The binder covers a mixed surface on its target, an archaeal BFN domain-containing protein. The site runs from a patch of strands across a helix bearing aromatic side chains to the neighbouring loops, and it takes in part of the C-terminal segment.

Target sequence: MLVAEVYGLFGVKTAFGVTPVVVLRTEDGRVLPIYIGHAEAFSIYSALRGFVPPRPMTHDLLIDIIGKLNARIEKVIIDDLIDNTFYARLILSQNDKTIEIDARPSDSIAIAVRTSCPIYVEEDVMDEAGEDEIPQEFVDFSESFG

The starting design is a minibinder of 73 residues: QNLSPEERERLEQEPLEIMKEFFRFLIDLLKEYGNEEEQQEFVQFMREKHDEYLGDNEELGEEFEEFIEEVMQ

Modelled complex:
């Protein structure tokens, strides 16, 4: 497994319109683009910027529920790519038990940014879908903030 | 690195400003590469998110609508 961090959020034109992309960067310098929807992009962006609304966002509520049940979010693993769909595992601990939850990468990343838990990517996922650099057609959200 | 008070205030942006930033980014791309239907769907999405998370604050709602009008002109 490779350690990864959220490198940034991007937009890209596709045949079906403009699509947000979250980009992970692994410890070996490669990047993993993950195409996501507007709602998922909004949640990740909100967390990166420290958005604190009067009402909790869905991912904030999930984290609170997990904590109230005496569980801890330990890590996220982007662990598979099947038919162009990425899969993730959200790893929790509760008492002396490890709990693995299948989750969308977007939800897992949204939680990881909020909790600062480690993100990992399996090497075979990076071998299949990893890139050496960010594609030129991706438009970087970071152009509007530092 | 120590930030000036003014720099810290900019980096600790209010929740409405974060919504405006997100809107601006995607709407600019949608205006350039998308169509009118995609643009209106995104505007409606952002209105719903504003209502959901910033509540019934009339002043914030009016400010957000003015911002949308400015950007969409």
């Amino acid at each position: 497994m490779l350690v990864a961090e959220v490198y940034g959020l991007f937009g890209v034109k596709t045949a079906f319109g403009v699509t947000p992309v979250v980009v992970l960067r692994t410890e070996d310098g490669r990047v993993l683009p993950i195409y996501i929807g507007h709602a998922e992009a909004f949640s990740i962006y909100s967390a990166l910027r420290g958005f604190v609304p009067p009402r909790p966002m869905t991912h904030d509520l999930l984290i609170d529920i997990i904590g109230k049940l005496n569980a801890r979010i330990e890590k996220v693993i982007i662990d598979d790519l099947i038919d162009n769909t990425f899969y993730a595992r959200l790893i929790l601990s509760q008492n002396d038990k490890t709990i693995e939850i299948d989750a969308r990468p977007s939800d897992s990343i949204a939680i990881a940014v909020r909790t600062s838990c480690p993100i990992y990517v399996e090497e075979d996922v990076m071998d299949e879908a990893g890139e050496d650099e960010i594609p030129q057609e991706f438009v970087d959200f970071s152009e509007s903030f530092g | 690195q120590n930030l000036s008070p003014e720099e810290r205030e900019r980096l600790e942006q209010e929740p409405l400003e974060i919504m405006k930033e997100f809107f601006r980014f995607l709407i600019d791309l949608l205006k350039e590469y998308g169509n009118e239907e995609e643009q209106q769907e995104f505007v409606q999405f952002m209105r719903e998110k504003h209502d959901e998370y910033l509540g019934d604050n009339e002043e914030l709602g009016e400010e957000f609508e003015e911002f949308i009008e400015e950007v969409m002109q």

All structures and outcomes described here are computed predictions, and none has been measured in an assay. Each variant carries swaps in the binder and is compared with its parent, the best design up to that point.

## Variant 1: positions 33 and 56

Swapping tyrosine 33 to glutamate in helix 1 and aspartate 56 to glutamate in a loop is predicted to strengthen binding. The starting design has no reliable placement on the target, whereas this variant settles onto it. Glu33 lies against target Lys13 and hydrogen-bonds to it through its own backbone, while Glu56 makes no lasting contact. An acidic residue plausibly suits a place beside lysine, but the effects of the swaps cannot be separated. Both are carried forward.

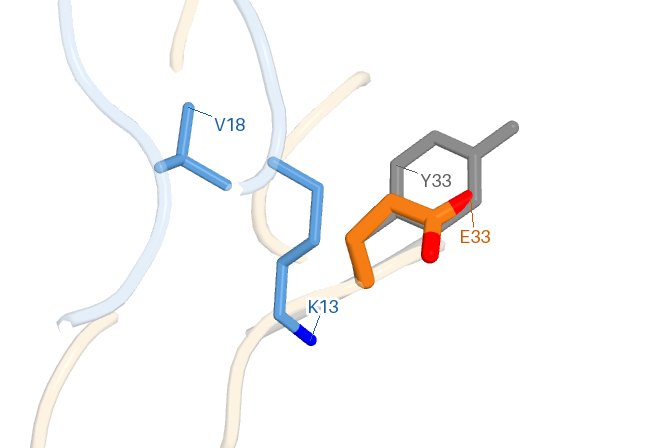
Tyrosine 33 to glutamate near target Lys13 and Val18, with the old side chain gray, the new one orange and the target's residues blue. Each close-up shows one of several predicted models, with close polar atoms joined by dashes; only those that persist from model to model count as bonds in the text.

## Variant 2: positions 19 and 38

With methionine 19 to leucine in helix 1 and glutamate 38 to tyrosine in helix 2, computed binding goes down sharply. In the parent, Met19 rests on target Phe42, while Glu38 touches target Gly17 and hydrogen-bonds to the backbone of target Val18. The variant cannot be placed reliably. Branched leucine may fit less well than flexible methionine, or the tyrosine ring may crowd the target backbone. Neither swap is kept.

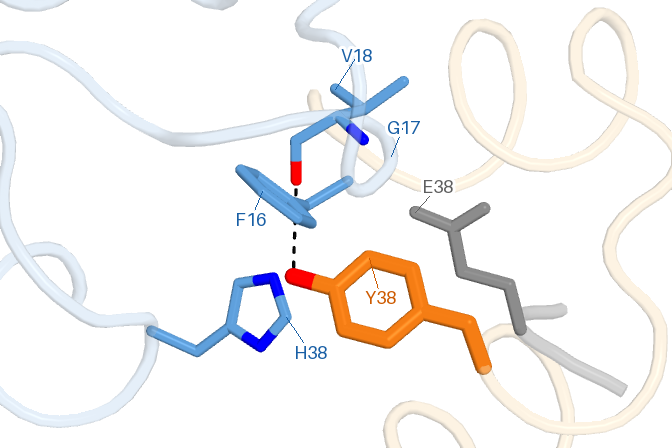
Glutamate 38 to tyrosine, with target Phe16, Gly17, Val18 and His38.

## Variant 3: positions 21 and 52

Glutamate 21 to valine in helix 1 and glutamate 52 to lysine in helix 2 give a large predicted loss. The parent's Glu21 forms a salt bridge with target Arg49 and a hydrogen bond with target Tyr45, and the backbone of Glu52 hydrogen-bonds to target Arg55. Valine cannot supply those polar bonds at position 21, and lysine brings a positive charge near an arginine. Either could explain why no convincing complex forms.

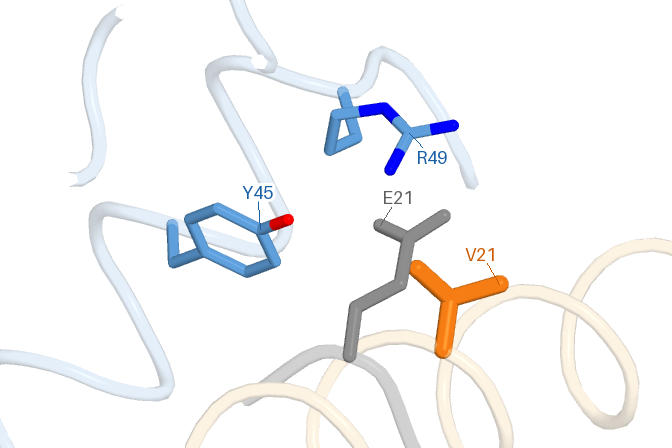
Glutamate 21 to valine, overlaid on the parent complex, with target Tyr45 and Arg49.

## Variant 4: positions 21 and 52

The variant with glutamate 21 to tryptophan and glutamate 52 to threonine ranks far lower than the parent. Its position on the target is also unresolved. Tryptophan offers ample surface to target Tyr45 but has no charge to pair with target Arg49. This suggests that bulk cannot replace the carboxylate, although threonine, a poor helix former, may contribute.

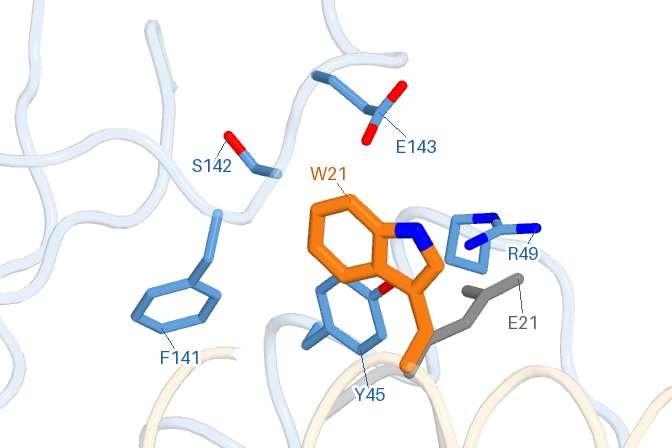
Glutamate 21 to tryptophan, with target Tyr45, Arg49 and Phe141.

## Variant 5: positions 12 and 38

Glutamate 12 to glycine in helix 1, together with glutamate 38 to aspartate, is predicted to be helpful. Position 12 has no steady contact before or after. The shorter Asp38 gives up the hydrogen bond to target Val18 and only grazes target Gly17. Elsewhere, binder Phe25 gains contact with target Phe10, binder Tyr53 meets target Phe51, and Glu33 shifts its packing from target Lys13 to Gly17. A small resettling of the binder may outweigh the lost bond, though the local contacts do not explain the gain. This variant becomes the parent.

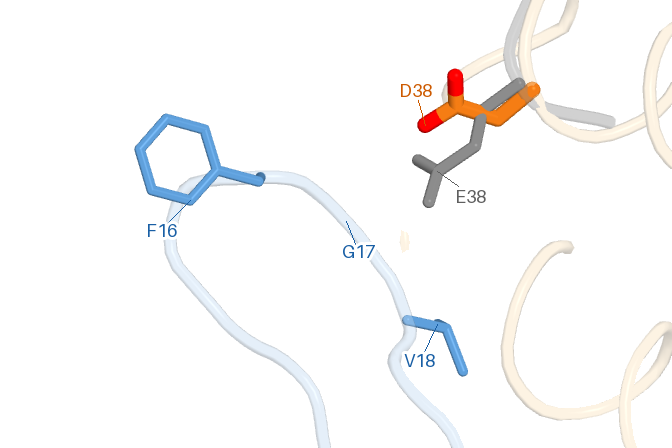
Glutamate 38 to aspartate, with target Phe16, Gly17 and Val18.

## Variant 6: positions 1 and 29

Glutamine 1 to lysine at the N-terminus and leucine 29 to isoleucine in helix 1 are predicted to weaken binding greatly. Gln1 has no regular partner, but Leu29 nestles among target Gly11, Val18 and Val139. Isoleucine is just as hydrophobic, yet it branches nearer the backbone. A mismatch in shape is therefore the likelier reason that the variant finds no definite seat.

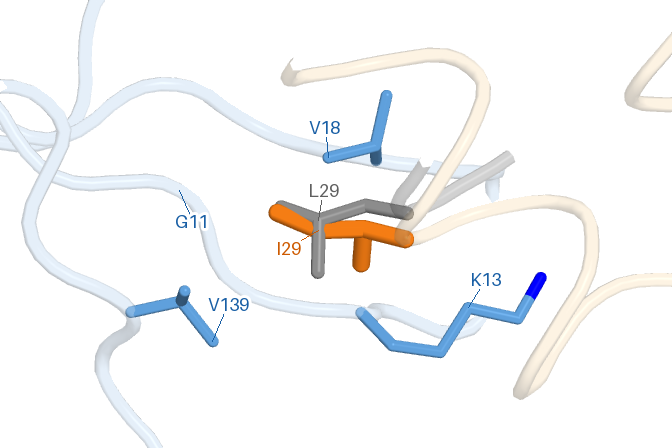
Leucine 29 to isoleucine, with target Gly11, Lys13, Val18 and Val139.

## Variant 7: positions 15 and 25

With proline 15 to leucine and phenylalanine 25 to valine, both in helix 1, computed binding goes up. Leu15 touches target Phe51, as the proline does. Phe25 spreads over target Phe10, Gly11, Val139, Asp140, Phe141 and Ser144, whereas Val25 keeps only Val139 and Phe141.

Near the binder's N-terminus, Leu3 and Leu11 now reach target Pro54, and Leu11 also meets target Phe51. Binder Tyr53 lets go of target Phe42, Phe51 and Pro53. Removing proline may regularize the helix, and the smaller valine may let it sit more comfortably, but neither can be credited alone. Both swaps pass into the new parent.

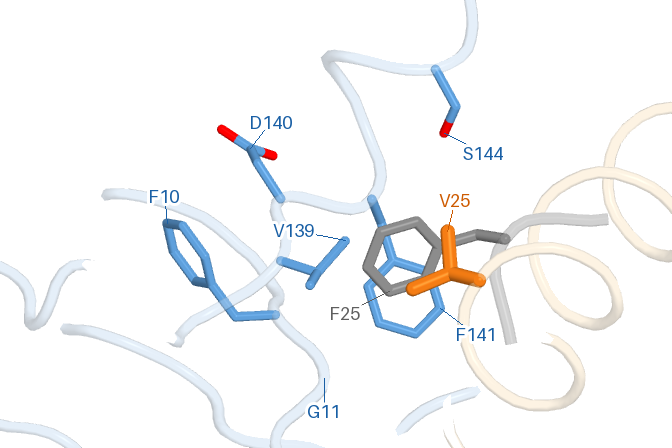
Phenylalanine 25 to valine, with target Phe10, Gly11, Val139, Asp140, Phe141 and Ser144.

## Variant 8: positions 25 and 64

Valine 25 to phenylalanine, paired with phenylalanine 64 to leucine in helix 3, is predicted to be very harmful. The restored ring recovers its broad footprint and adds target Phe145, but binder Leu29 loses target Val12 and Lys13. The ring may prop the helix away from that strand. Position 64 has no steady target contact in either form, so any effect there is probably on the binder's fold.

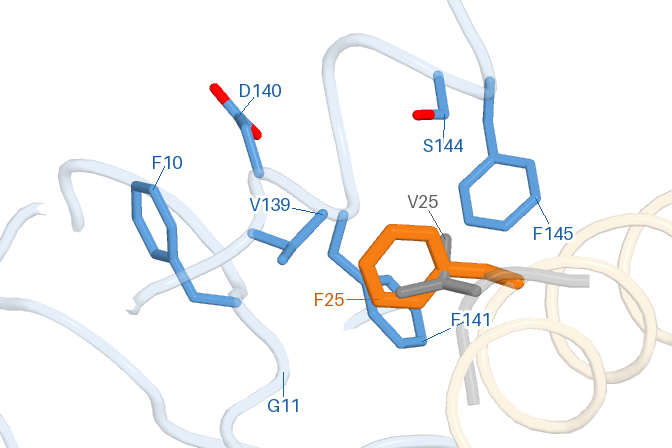
Valine 25 to phenylalanine, with target Phe10, Gly11, Val139, Phe141 and Phe145.

## Variant 9: positions 12 and 25

Combining glycine 12 to leucine with valine 25 to phenylalanine brings a large predicted loss. Leu12 merely brushes target Pro54. Phe25 again touches more of the target than valine does, and Leu29 again parts from target Val12 and Lys13. Seeing this with a different companion swap supports the inference that bulk at position 25 costs packing one helical turn away.

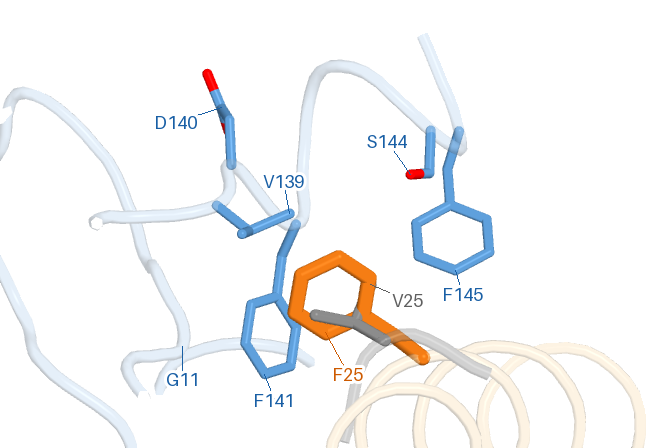
Valine 25 to phenylalanine, with target Gly11, Val139, Phe141 and Phe145.

## Variant 10: positions 11 and 45

With leucine 11 to arginine in helix 1 and phenylalanine 45 to tyrosine in helix 2, the design ranks much lower. Arg11 runs along target Val52, Pro53 and Pro54 and hydrogen-bonds to the Pro53 backbone, but it abandons leucine's contact with target Phe51. Binder Tyr45 keeps target His38 and loses target Ala39. Both swaps add polarity where there was nonpolar packing, and the new hydrogen bond apparently does not compensate.

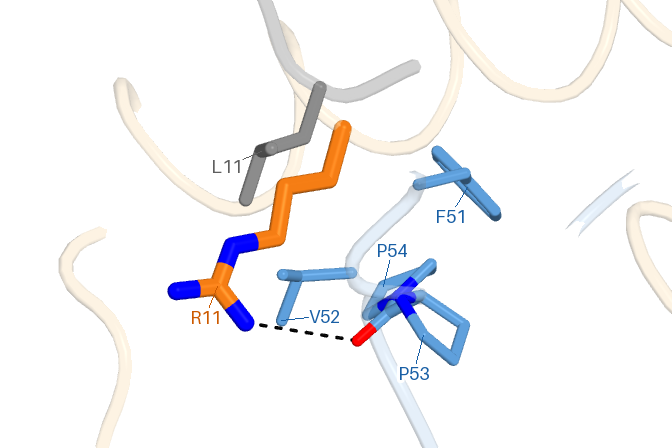
Leucine 11 to arginine, with target Phe51, Val52, Pro53 and Pro54.

## Variant 11: positions 25 and 32

Valine 25 to phenylalanine and glutamate 32 to arginine, both in helix 1, are predicted to weaken binding. Glu32 forms a salt bridge with target Lys13, whereas Arg32 only skims target Val139. Phe25 spreads out as before, and Leu29 loses target Lys13. The drop is smaller than in variants 8 and 9 despite the charge reversal, perhaps because Leu29 holds on to target Val12. The parent is retained.

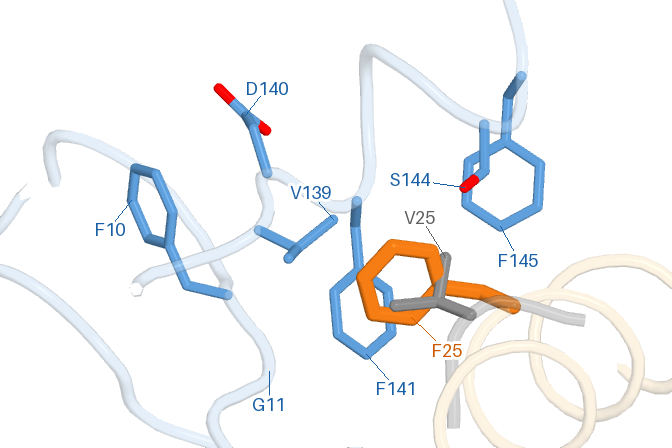
Valine 25 to phenylalanine, with target Phe10, Val139, Phe141, Ser144 and Phe145.

## Variant 12: positions 21 and 30

After glutamate 21 to valine and leucine 30 to lysine in helix 1, computed binding goes down steeply, and no dependable arrangement emerges. Valine cannot reproduce the bonds from Glu21 to target Tyr45 and Arg49, and lysine puts a charge where Leu30 leans on target Val18. The result fits a need for glutamate at position 21, although Lys30 could be damaging in itself.

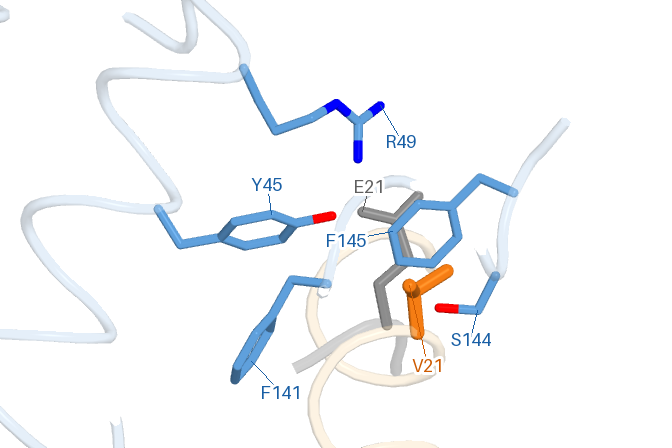
Glutamate 21 to valine, overlaid on the parent complex, with target Tyr45, Arg49 and Phe145.

## Variant 13: positions 25 and 42

Valine 25 to isoleucine, with phenylalanine 42 to tyrosine in helix 2, is predicted to be strongly harmful. Ile25 keeps target Phe141 but loses Val139, and binder Tyr42 still meets target His38. Leu26 gains target Val18, and Glu33 forms a salt bridge with target Lys13. However, binder Leu11, Ile18 and Leu29 lose target Phe51, Arg49 and Val12, respectively. Such scattered changes suggest that an added methyl or hydroxyl group can shift the whole of helix 1.

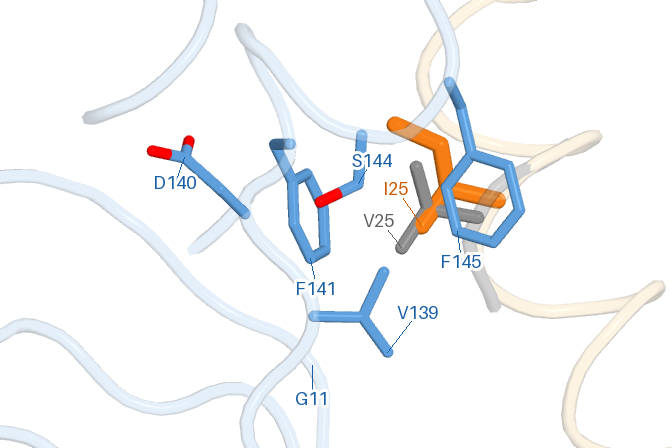
Valine 25 to isoleucine, with target Gly11, Val139, Phe141 and Phe145.

## Variant 14: positions 18 and 29

Isoleucine 18 to tyrosine and leucine 29 to glutamine, both in helix 1, produce a large predicted loss. In the parent, Ile18 fits among target Tyr45, Arg49 and Phe51, and Leu29 covers the strand patch. The variant binds differently in the model: Tyr18 contacts target Thr58 and Leu62 and hydrogen-bonds to target Asp107, while Gln29 bonds to the backbone of target Gln94. The more polar side chains probably suit the original site poorly.

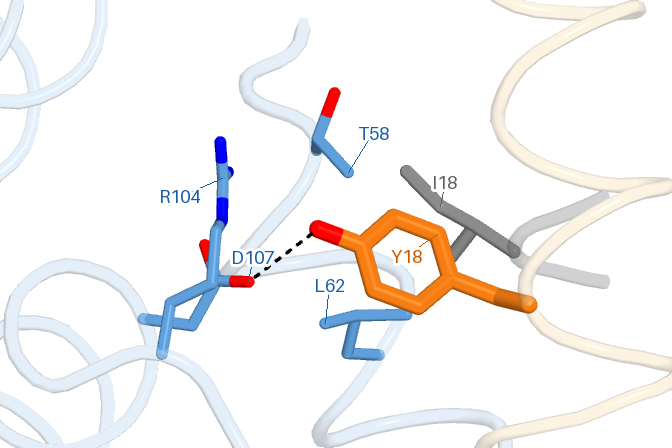
Isoleucine 18 to tyrosine, with the parent overlaid on the variant complex beside target Thr58, Leu62, Arg104 and Asp107.

## Variant 15: positions 11 and 30

The variant carrying leucine 11 to tryptophan and leucine 30 to valine ranks far lower. Trp11 retains target Phe51 and Pro54 and adds Pro53, and Val30 still reaches target Val18. Binder Ile18 gains target Ser46 and binder Phe22 gains target Leu9, while binder Phe45 loses target Ala39. These contacts do not account for so large a drop.

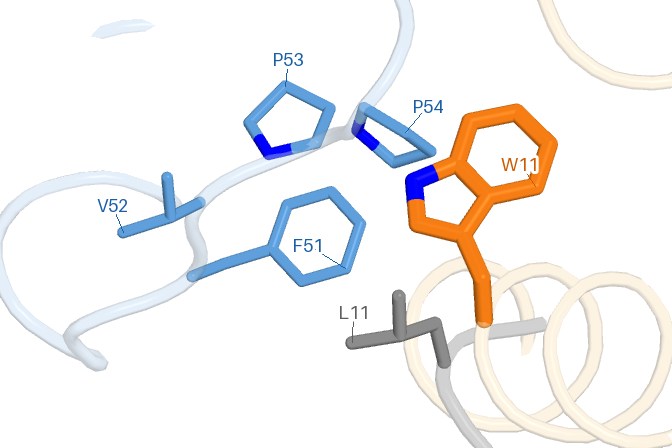
Leucine 11 to tryptophan, with target Phe51, Val52, Pro53 and Pro54.

## Variant 16: positions 14 and 29

Glutamate 14 to isoleucine and leucine 29 to aspartate, both in helix 1, are predicted to weaken binding severely. The binder no longer has a well-defined position. Glu14 lies against target Phe51 in the parent, so its replacement may matter. The likelier cause is Asp29, which brings a short, charged side chain to the hydrophobic patch of target Val12, Val18 and Val139.

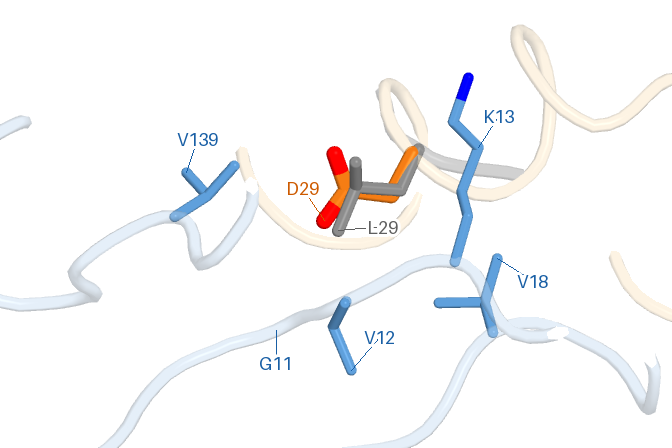
Leucine 29 to aspartate, overlaid on the parent complex, with target Gly11, Val12, Lys13, Val18 and Val139.

## Variant 17: positions 14 and 21

With glutamate 14 to tryptophan and glutamate 21 to tyrosine, computed binding goes far down, and the placement becomes uncertain. Tryptophan may be too large for the space beside target Phe51. Tyrosine can form hydrogen bonds, but like valine and tryptophan at position 21, it cannot make the salt bridge with target Arg49.

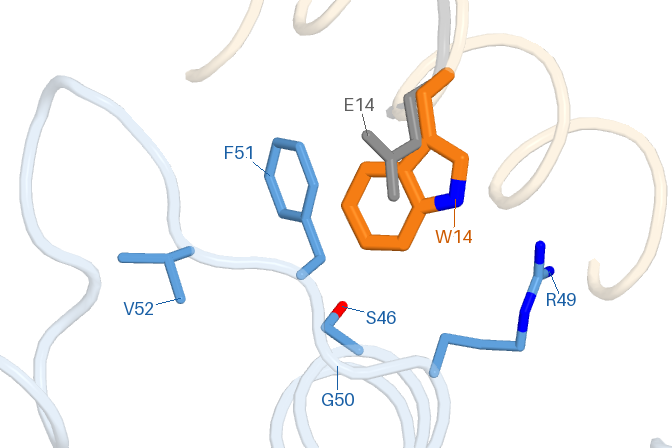
Glutamate 14 to tryptophan, overlaid on the parent complex, with target Ser46, Arg49 and Phe51.

## What the predictions favor

Variant 7 is the best design overall, ranking far above the start with a confidently predicted interface. It carries Gly12, Leu15, Val25, Glu33, Asp38 and Glu56.

Final sequence: QNLSPEERERLGQELLEIMKEFFRVLIDLLKEEGNEEDQQEFVQFMREKHDEYLGENEELGEEFEEFIEEVMQ

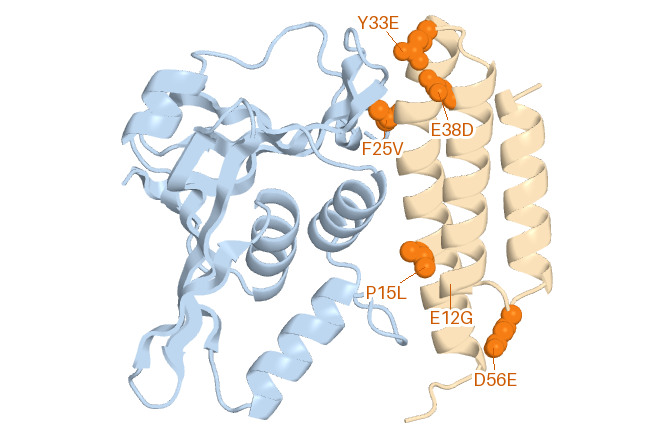
The whole final complex, with the target pale blue, the binder pale orange and the side chains that differ from the start as orange spheres.

The predictions favor a long helix that presents a closely fitted hydrophobic face. At one end, binder Leu11, Glu14, Leu15 and Ile18 gather around target Phe51, with Leu3 nearby on target Pro54. In the middle, Met19, Phe22, Val25 and Leu26 cover the aromatic surface of target Phe42, Tyr45 and Phe141. At the other end, Leu29 and Leu30 meet the strand patch around target Val18. From helix 2, binder Phe42 and Phe45 add packing against target His38, and binder Tyr53 against target Met57.

Acidic side chains are favored beside this face, with Glu21 pairing with target Arg49 and Glu32 with target Lys13. Because the swaps come in pairs, preferences at single positions remain inferences. The most consistent are glutamate at 21, leucine at 29 and a compact valine at 25. The predictions argue against removing the charge at 21, enlarging 25, reshaping 29 or putting polar groups into the hydrophobic face. They favor side chains that let the whole helix stay seated, even where a larger one would touch more of the target.